Student: A tyrosine on one of the target's strands stands out at this site, with an acidic loop nearby. The target is a PadR family transcriptional regulator from Krasilnikovia cinnamomea, and the binder is an antibody Fv.

The target sequence is: MHRVDTTQLLKGVLDLAVLAVLCEEDGYGYDILRRLRAAGLADVGDASVYGTLRRLFNAGYLTTYVVPSDEGPHRKYYALNPAGRAELQRGGKVWYGFASTMNDLLRERGTA

The starting design is: VH: EVQLVESGGGLIQPGGSLRLSCAASGLTLRRRIMSWVRQAPGKGLEWVSVLFPDGITGYAGSVKGRFTISRDNSKNTLYLQMNSLRAEDTAVYYCARFRFTLGFFVWGQGTTVTVSS VL: DIQMTQSPSSLSASVGDRVTITCRASQSVSNLLNWYQQKPGKAPKLLIYAAGYLQSGVPSRFSGSGSGTDFTLTISSLQPEDFATYYCQQSFVVNGITFGPGTKVDIK

Computed backbone of the complex, before any changes:
């Protein structure tokens, strides 16, 4: 237990977490990071979020667009496309099954 | 459930000003892409303005320089400040939630602005 | 700005008819094309997003197709409640969103 922390648990689920955040609203990279941390994933870092965004985009789950700005750099937004919404639903079902199994296993050991 | 309720419409003379409000419930506006869309009597839909979470705004050419979109997060309310009003600004004004791949998927019921002498 | 056109501007049809409405963009908008229904005195309602995806709660008789510049909304079997005006809309340019002029569908 001393070797398992939130960062290690995140390695398996960060794709789903990013999909879930984008399901709520489009966002830019730093905004997505802030939203993940506000949801309780305090240890998530920039590199993990941008790497996840790149992976999800390359998998065909995201679309990007540029919001022009008169006073600074343009802002790149990520949006969940229909394929990404379907992946969130599929992955969510897998997660709930996995989480139920893990909760039962941990409860049997009196850790709950 | 999300609800958007517009207010502040009315009759105004050309050159006048009005501020429209859109009160939101069932969501916080702070992190939302929000927009105004209008419809002149007997005419089609016309996009007016958009506000992004980071404060970037966009305006249709017909209103740029005269209209300002903003929000007050403490009141959970979106605004459209309309200055130098013209007869062609006469329309029903809708507040709407926008997303890039969904479009305008939540609409208010609209508030009517009439600009005439 | 991306100019949107719709055809026809109006039509009359009977209950049960198949109705097809077309939308053309002046340049490619990829699949970033949405369709709305508006009944008199009411706010518009999203029907179809991303060219062909049905919004939740919309009957399956509505379908959309197309990409690039040419798009189609189809009502497979027109119902009395489908009497409305239909608009297409592109969001390819997020600070230059444009709607089509609308297609009015009257029940014969």
């Amino acid at each position: 237990m001393h070797r398992v922390d939130t960062t290690q648990l995140l390695k398996g689920v960060l794709d789903l977490a990013v999909l879930a955040v984008l399901c709520e609203e489009d966002g830019y990279g730093y905004d997505i990071l802030r939203r993940l941390r506000a949801a309780g994933l305090a240890d998530v870092g920039d590199a993990s979020v941008y790497g996840t965004l790149r992976r999800l985009f390359n998998a065909g789950y995201l679309t990007t667009y540029v919001v022009p700005s008169d006073e600074g750099p343009h802002r790149k937004y990520y949006a969940l496309n229909p394929a990404g919404r379907a992946e969130l639903q599929r992955g969510g079902k897998v997660w709930y099954g996995f989480a139920s199994t893990m909760n039962d296993l941990l409860r049997e050991r009196g850790t709950a | 459930e999300v609800q958007l309720v517009e207010s502040g419409g009315g009759l105004i003379q050309p050159g006048g000003s009005l501020r429209l409000s859109c009160a939101a419930s069932g969501l916080t506006l702070r992190r939302r892409i929000m927009s105004w869309v209008r419809q002149a009597p007997g005419k089609g839909l016309e996009w007016v303005s958009v506000l992004f979470p980071d404060g970037i705004t966009g305006y249709a050419g017909s209103v740029k320089g005269r209209f300002t979109i903003s929000r007050d997060n403490s009141k959970n309310t979106l605004y459209l400040q309309m200055n130098s009003l013209r007869a062609e600004d006469t329309a029903v004004y809708y507040c709407a939630r926008f997303r890039f791949t969904l479009g305008f998927f939540v609409w208010g019921q609209g508030t009517t602005v009439t600009v005439s002498s | 700005d991306i100019q949107m056109t719709q055809s026809p501007s109006s039509l009359s049809a009977s209950v049960g008819d198949r109705v097809t409405i077309t939308c053309r963009a002046s340049q490619s908008v990829s699949n970033l094309l949405n369709w709305y229904q508006q009944k008199p005195g009411k706010a518009p309602k999203l029907l179809i997003y991303a060219a062909g995806y049905l919004q939740s709660g919309v009957p399956s008789r509505f379908s959309g197709s197309g990409s690039g510049t040419d798009f189609t909304l189809t009502i497979s079997s027109l119902q009395p409640e489908d009497f409305a005006t239909y608009y297409c809309q592109q969001s390819f340019v997020v600070n230059g969103i444009t709607f089509g002029p609308g297609t009015k569908v009257d029940i014969k």

Tutor: That tyrosine is target Y65, and the acidic stretch is target E24, E25 and D26. Numbering is sequential along each chain, with no antibody scheme applied. Every structure and binding effect here is computed, and none is measured. We compare each variant with the baseline, the best design so far.

Student: Heavy-chain R30 lies near target R34, a like charge. Heavy-chain F100, in CDR-H3, rests on target T63, Y65 and A79, and its backbone hydrogen-bonds to D26. Does R30E+F100M tend to improve or spoil binding?

Tutor: Neither, by prediction, so the baseline stays. E30 finds no steady partner, while M100 keeps only Y65 and the backbone bond. Heavy-chain R31 gains a salt bridge to target D31. Better electrostatics may offset poorer packing, but the effects can't be separated.

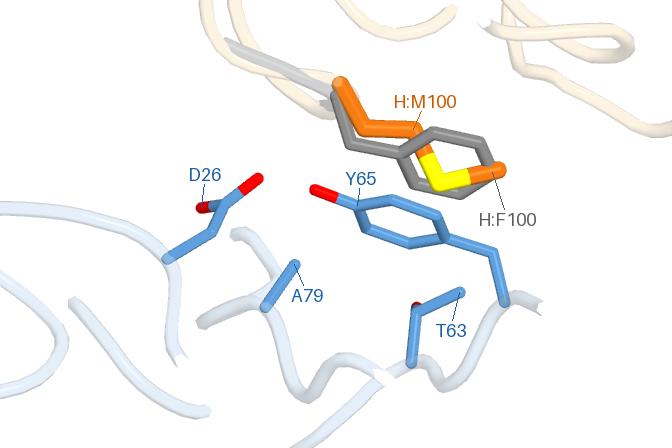
Heavy-chain F100M near target D26, T63, Y65 and A79, with the old side chain gray, the new one orange and target residues blue. In every panel, a dashed line is a polar contact in that particular model; the discussion ignores those that don't recur across predictions.

Student: Heavy-chain R99 forms salt bridges with target E25 and D26 and hydrogen-bonds to the L22 and C23 backbone, close to positive R85. Heavy-chain T101 hydrogen-bonds to target R85 and the L80 backbone. Is R99H+T101Q worth pursuing?

Tutor: No, it is predicted to bind far worse. The variant can't be placed reliably on the target, so there are no contacts to interpret, and either substitution could be responsible.

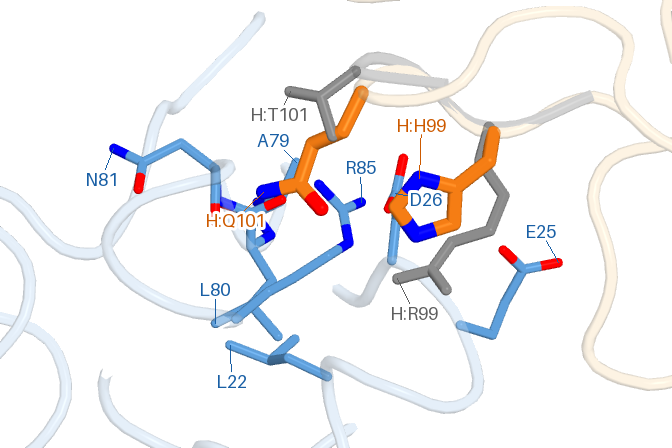
Heavy-chain R99H+T101Q laid onto the baseline's pose, near target E25, D26, L80 and R85.

Student: Heavy-chain I56, in CDR-H2, lies against target V67 and S69. Does I56V improve recognition?

Tutor: No, predicted recognition is unaffected, and we keep isoleucine. Valine reaches the same residues, so the missing methyl group probably contributes little.

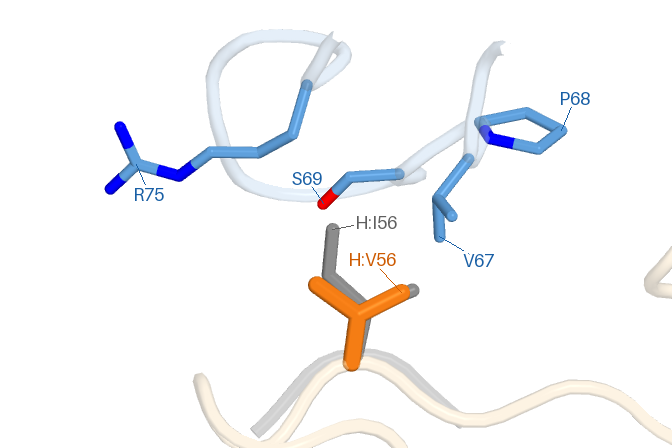
Heavy-chain I56V beside target V67, P68 and S69.

Student: Heavy-chain I33, in CDR-H1, nestles against target E25 and D26, with a backbone hydrogen bond to E25. Would you expect I33H to help engagement?

Tutor: No, it is expected to hinder it. Histidine hydrogen-bonds to target E25 and Y65 and touches D26 and Y77, but heavy-chain R32 loses its packing on E25, and heavy-chain F52 loses Y65. The ring may crowd its neighbours, costing more than the new bonds return.

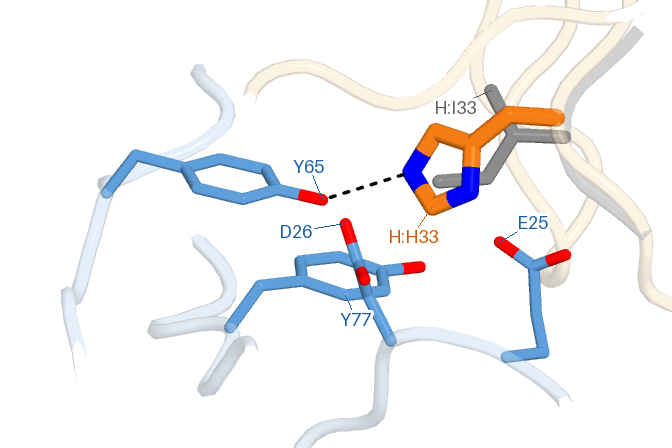
Heavy-chain I33H among target E25, D26, Y65 and Y77.

Student: Imagine changing only heavy-chain I56 again, on target V67 and S69, this time by I56M. How would affinity compare?

Tutor: Predicted affinity is comparable, so isoleucine stays. Methionine covers the same residues. Together with valine, that suggests this spot accepts nonpolar side chains of various lengths.

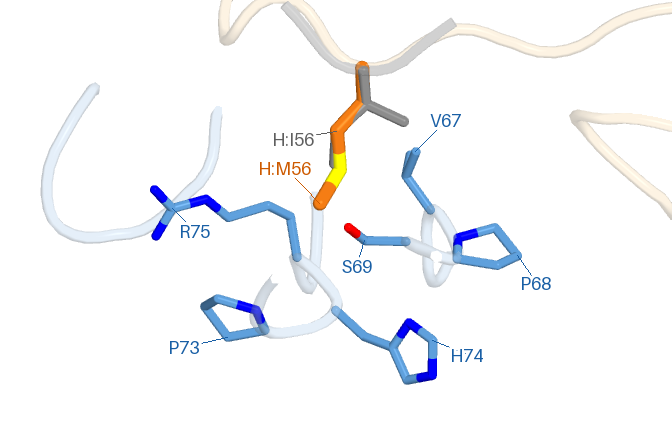
Heavy-chain I56M near target V67, S69, P73 and R75.

Student: Heavy-chain R99 still bridges to target E25 and D26, while light-chain A50 only grazes target P82. Does R99Y+A50V tend to improve or spoil binding?

Tutor: It tends to spoil it in the predictions. Y99 lies against target E25, D26 and R85 and keeps the L22 bond, but the salt bridges go. Light-chain V50 settles onto P82, while heavy-chain L102 loses target R85. The ring may displace L102, though either substitution could carry the cost.

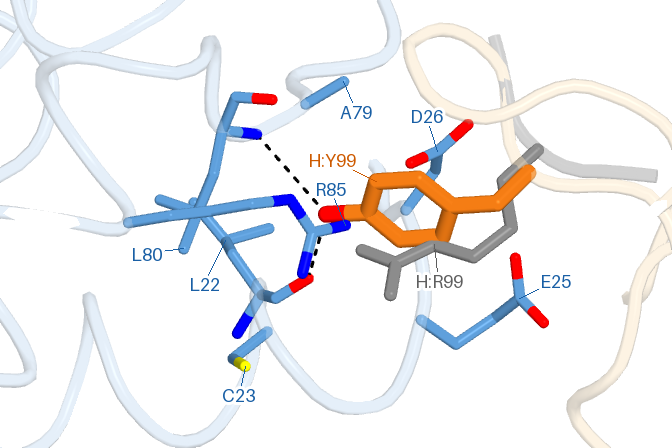
Heavy-chain R99Y near target L22, E25, D26 and R85.

Student: Is heavy-chain R99M worth pursuing, given arginine's salt bridges to target E25 and D26 and its closeness to R85?

Tutor: Yes, it is predicted to bind better, and it becomes the baseline. Methionine packs against target E24 and E25, with none of arginine's polar bonds. It may avoid both repulsion from R85 and the cost of stripping water from a charge. The histidine and tyrosine variants also drop the arginine, yet fare badly, so a slim, flexible shape may matter too, although both carry another substitution.

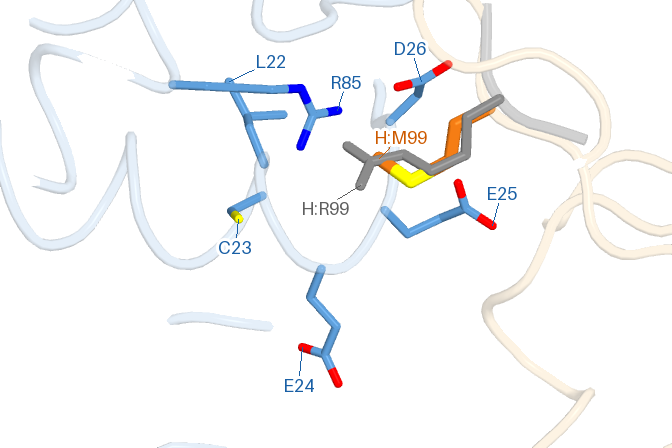
Heavy-chain R99M beside target E24, E25, D26 and R85.

Student: Heavy-chain L102 leans on target R85. Does L102D improve recognition?

Tutor: No, modelled recognition worsens, even though aspartate forms a salt bridge with R85. Leucine probably covers the arginine's hydrocarbon stem, and an ion pair competing with water may not repay the loss of that packing.

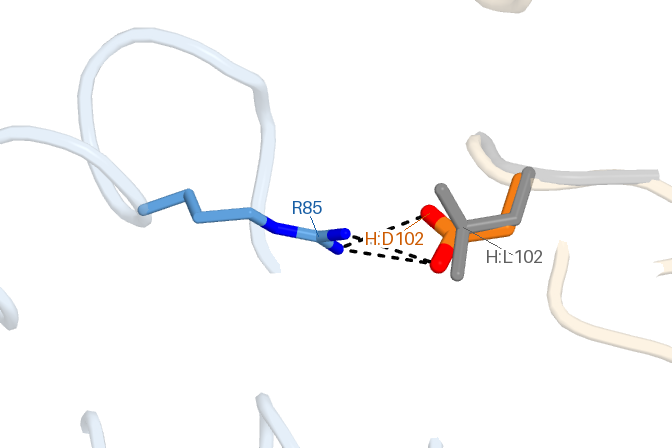
Heavy-chain L102D next to target R85.

Student: Heavy-chain F98, in CDR-H3, just brushes target E25. Would you expect F98H to help?

Tutor: No, it should hinder engagement, according to the prediction. Histidine is equally marginal at E25, but heavy-chain F52 loses its packing on target Y65, and heavy-chain D54 its packing on Y77. Perhaps a large nonpolar ring here supports the neighbouring loops.

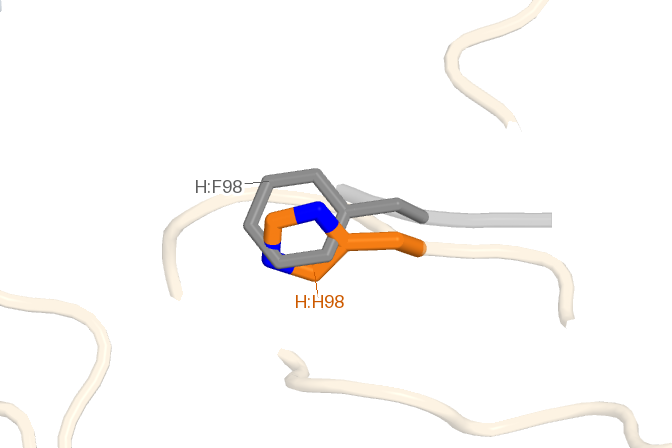
Heavy-chain F98H, with no target residue close enough to be drawn.

Student: Heavy-chain D54, in CDR-H2, sits against target Y28 and Y77, hydrogen-bonds to Y77 and forms a salt bridge with R75. Imagine a version differing only by D54N. How would affinity compare?

Tutor: Predicted affinity is lower. Asparagine preserves the packing and the hydrogen bond but loses the salt bridge. Since the shapes are so similar, the negative charge is probably what counts.

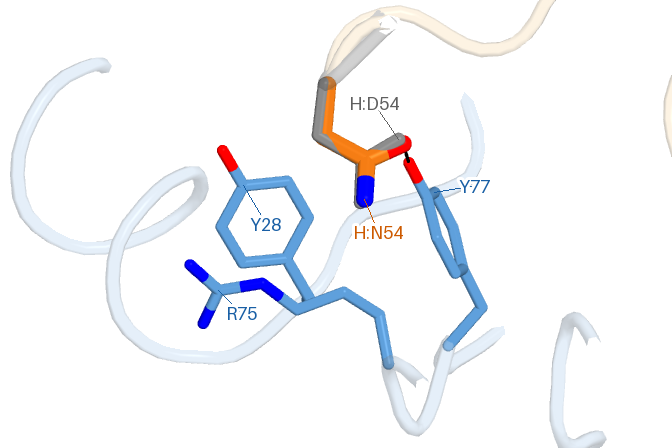
Heavy-chain D54N among target Y28, R75 and Y77.

Student: With heavy-chain D54 paired to target R75, and heavy-chain F100 on target T63, Y65 and A79, does D54R+F100W tend to improve or spoil binding?

Tutor: It is predicted to spoil it severely. R54 gives up all of aspartate's contacts and ends up near target R34, another positive charge. Heavy-chain P53 loses target Y77, and heavy-chain I56 loses S69. W100 keeps Y65, A79 and the D26 bond, but loses T63. Charge reversal is the likelier cause, given D54N, though tryptophan may contribute.

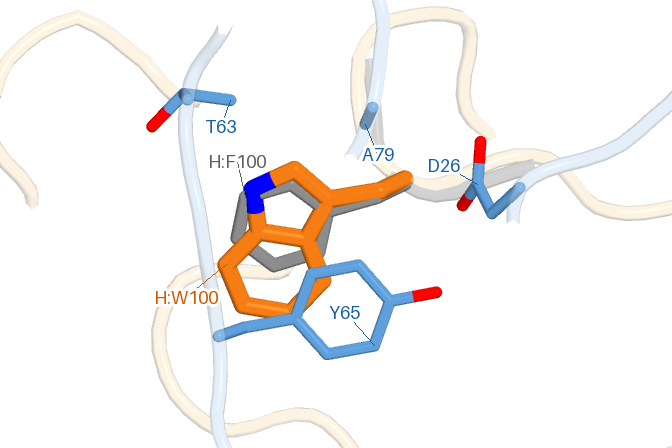
Heavy-chain F100W near target D26, T63, Y65 and A79.

Student: Heavy-chain G58, in CDR-H2, has no steady contact, and heavy-chain F98 only skims target E25. Is G58N+F98W worth pursuing?

Tutor: Yes, predicted binding is better, and both join R99M in the baseline. N58 hydrogen-bonds to the backbone of target P68, and W98 reaches target Y65. An amide suits an available backbone group, and the larger ring plausibly fills space beside the tyrosine. Neither appears alone, so the credit belongs to the pair.

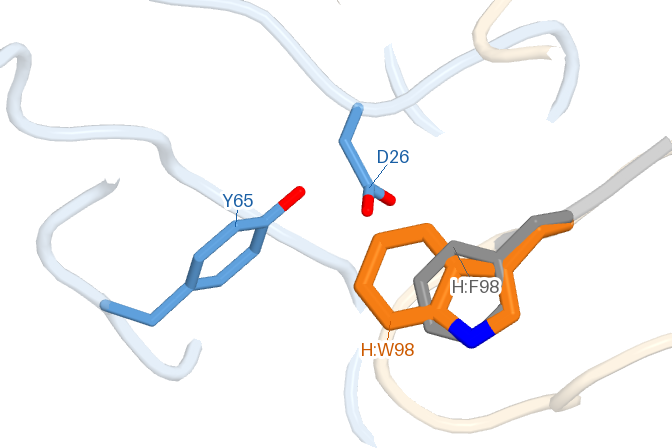
Heavy-chain F98W near target D26 and Y65.

Student: Heavy-chain R31 now bridges to target D31 and rests on R35, near positive R34. Light-chain V94, in CDR-L3, touches target Y65. Does R31G+V94S improve recognition?

Tutor: No, computed recognition is about the same, so neither is kept. G31 merely grazes target E25, and S94 grazes target V66 and P68. Arginine's attraction and repulsion may roughly cancel. The contacts don't explain why losing valine's packing is tolerated.

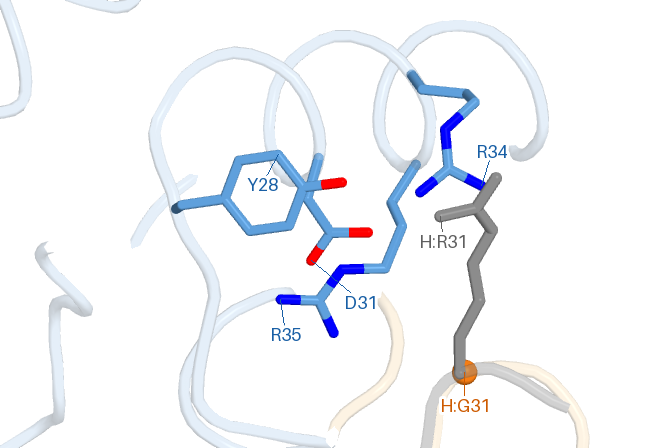
Heavy-chain R31G near target Y28, D31, R34 and R35.

Student: Heavy-chain F52, in CDR-H2, lies across target Y65, V67 and Y77. Heavy-chain F100 covers target T63 and Y65, with its backbone bonded to D26. Would you expect F52Y+F100E to help?

Tutor: No, it is expected to hinder engagement greatly, and no dependable binding arrangement emerges. Glutamate would put a negative charge on a largely nonpolar patch near D26, and tyrosine's hydroxyl might not fit. Both explanations are conjecture.

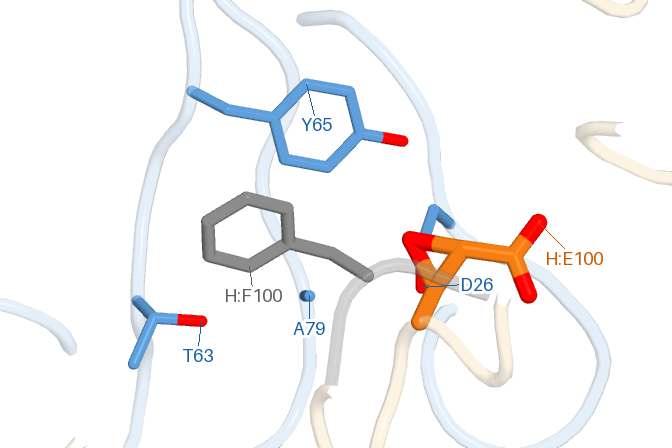
Heavy-chain F100E with target D26, T63, Y65 and A79.

Student: Light-chain G52, in CDR-L2, makes no lasting contact with the target. Imagine changing only that, by G52A. How would affinity compare?

Tutor: Predicted affinity is roughly unchanged, and glycine stays. Alanine doesn't reach the target either, so its methyl group presumably has nothing to offer.

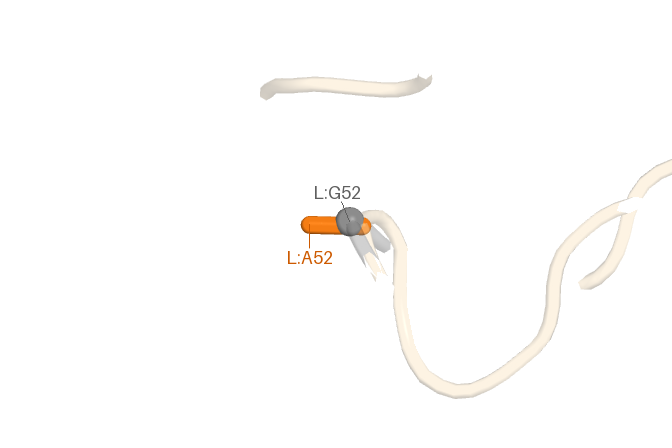
Light-chain G52A, with no target residue near enough to be drawn.

Student: Heavy-chain T101 hydrogen-bonds to the backbone of target L80. Does T101V tend to improve or spoil binding?

Tutor: It seems to do neither in the predictions, so threonine stays. Valine is similar in shape but has no hydroxyl; it loses the bond and touches target P82 instead, which may be an even trade.

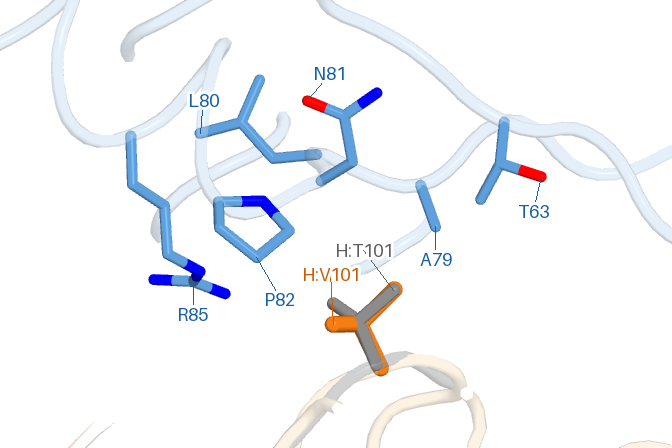
Heavy-chain T101V near target L80, P82 and R85.

Student: Which design comes out best overall?

Tutor: The one with heavy-chain G58N+F98W+R99M. It is predicted to bind far better than the start, with a confidently modelled interface that also includes a salt bridge from heavy-chain framework K64 to target D70.

Its sequence is: VH: EVQLVESGGGLIQPGGSLRLSCAASGLTLRRRIMSWVRQAPGKGLEWVSVLFPDGITNYAGSVKGRFTISRDNSKNTLYLQMNSLRAEDTAVYYCARWMFTLGFFVWGQGTTVTVSS VL: DIQMTQSPSSLSASVGDRVTITCRASQSVSNLLNWYQQKPGKAPKLLIYAAGYLQSGVPSRFSGSGSGTDFTLTISSLQPEDFATYYCQQSFVVNGITFGPGTKVDIK

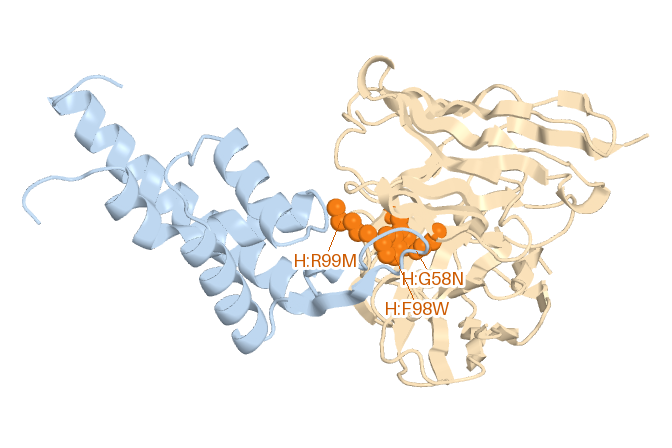
The whole final complex, with the target pale blue, the binder pale orange and side chains that differ from the start as orange spheres.

Student: What does this target want from a binder?

Tutor: The predictions favor nonpolar cover over the target's strands around Y65, supplied by heavy-chain F52, W98 and F100. They favor a negative charge at heavy-chain 54, facing target R75, and N58 toward the P68 backbone, though N58 and W98 are supported only as a pair. Against the target's acidic stretch, they favor aliphatic heavy-chain I33 and flexible, neutral M99, and against target R85, heavy-chain L102. Heavy-chain 56 tolerates several nonpolar side chains, heavy-chain 101 accepts threonine or valine, and light-chain 52 glycine or alanine.

On the heavy chain, they disfavor histidine at 33 or 98, losing the charge at 54, and aspartate at 102. Rings at 99 and F52Y+F100E also look risky, on evidence from combined substitutions. Apart from the ion pair with target R75, well-fitted packing often seems to serve this surface better than an extra polar bond.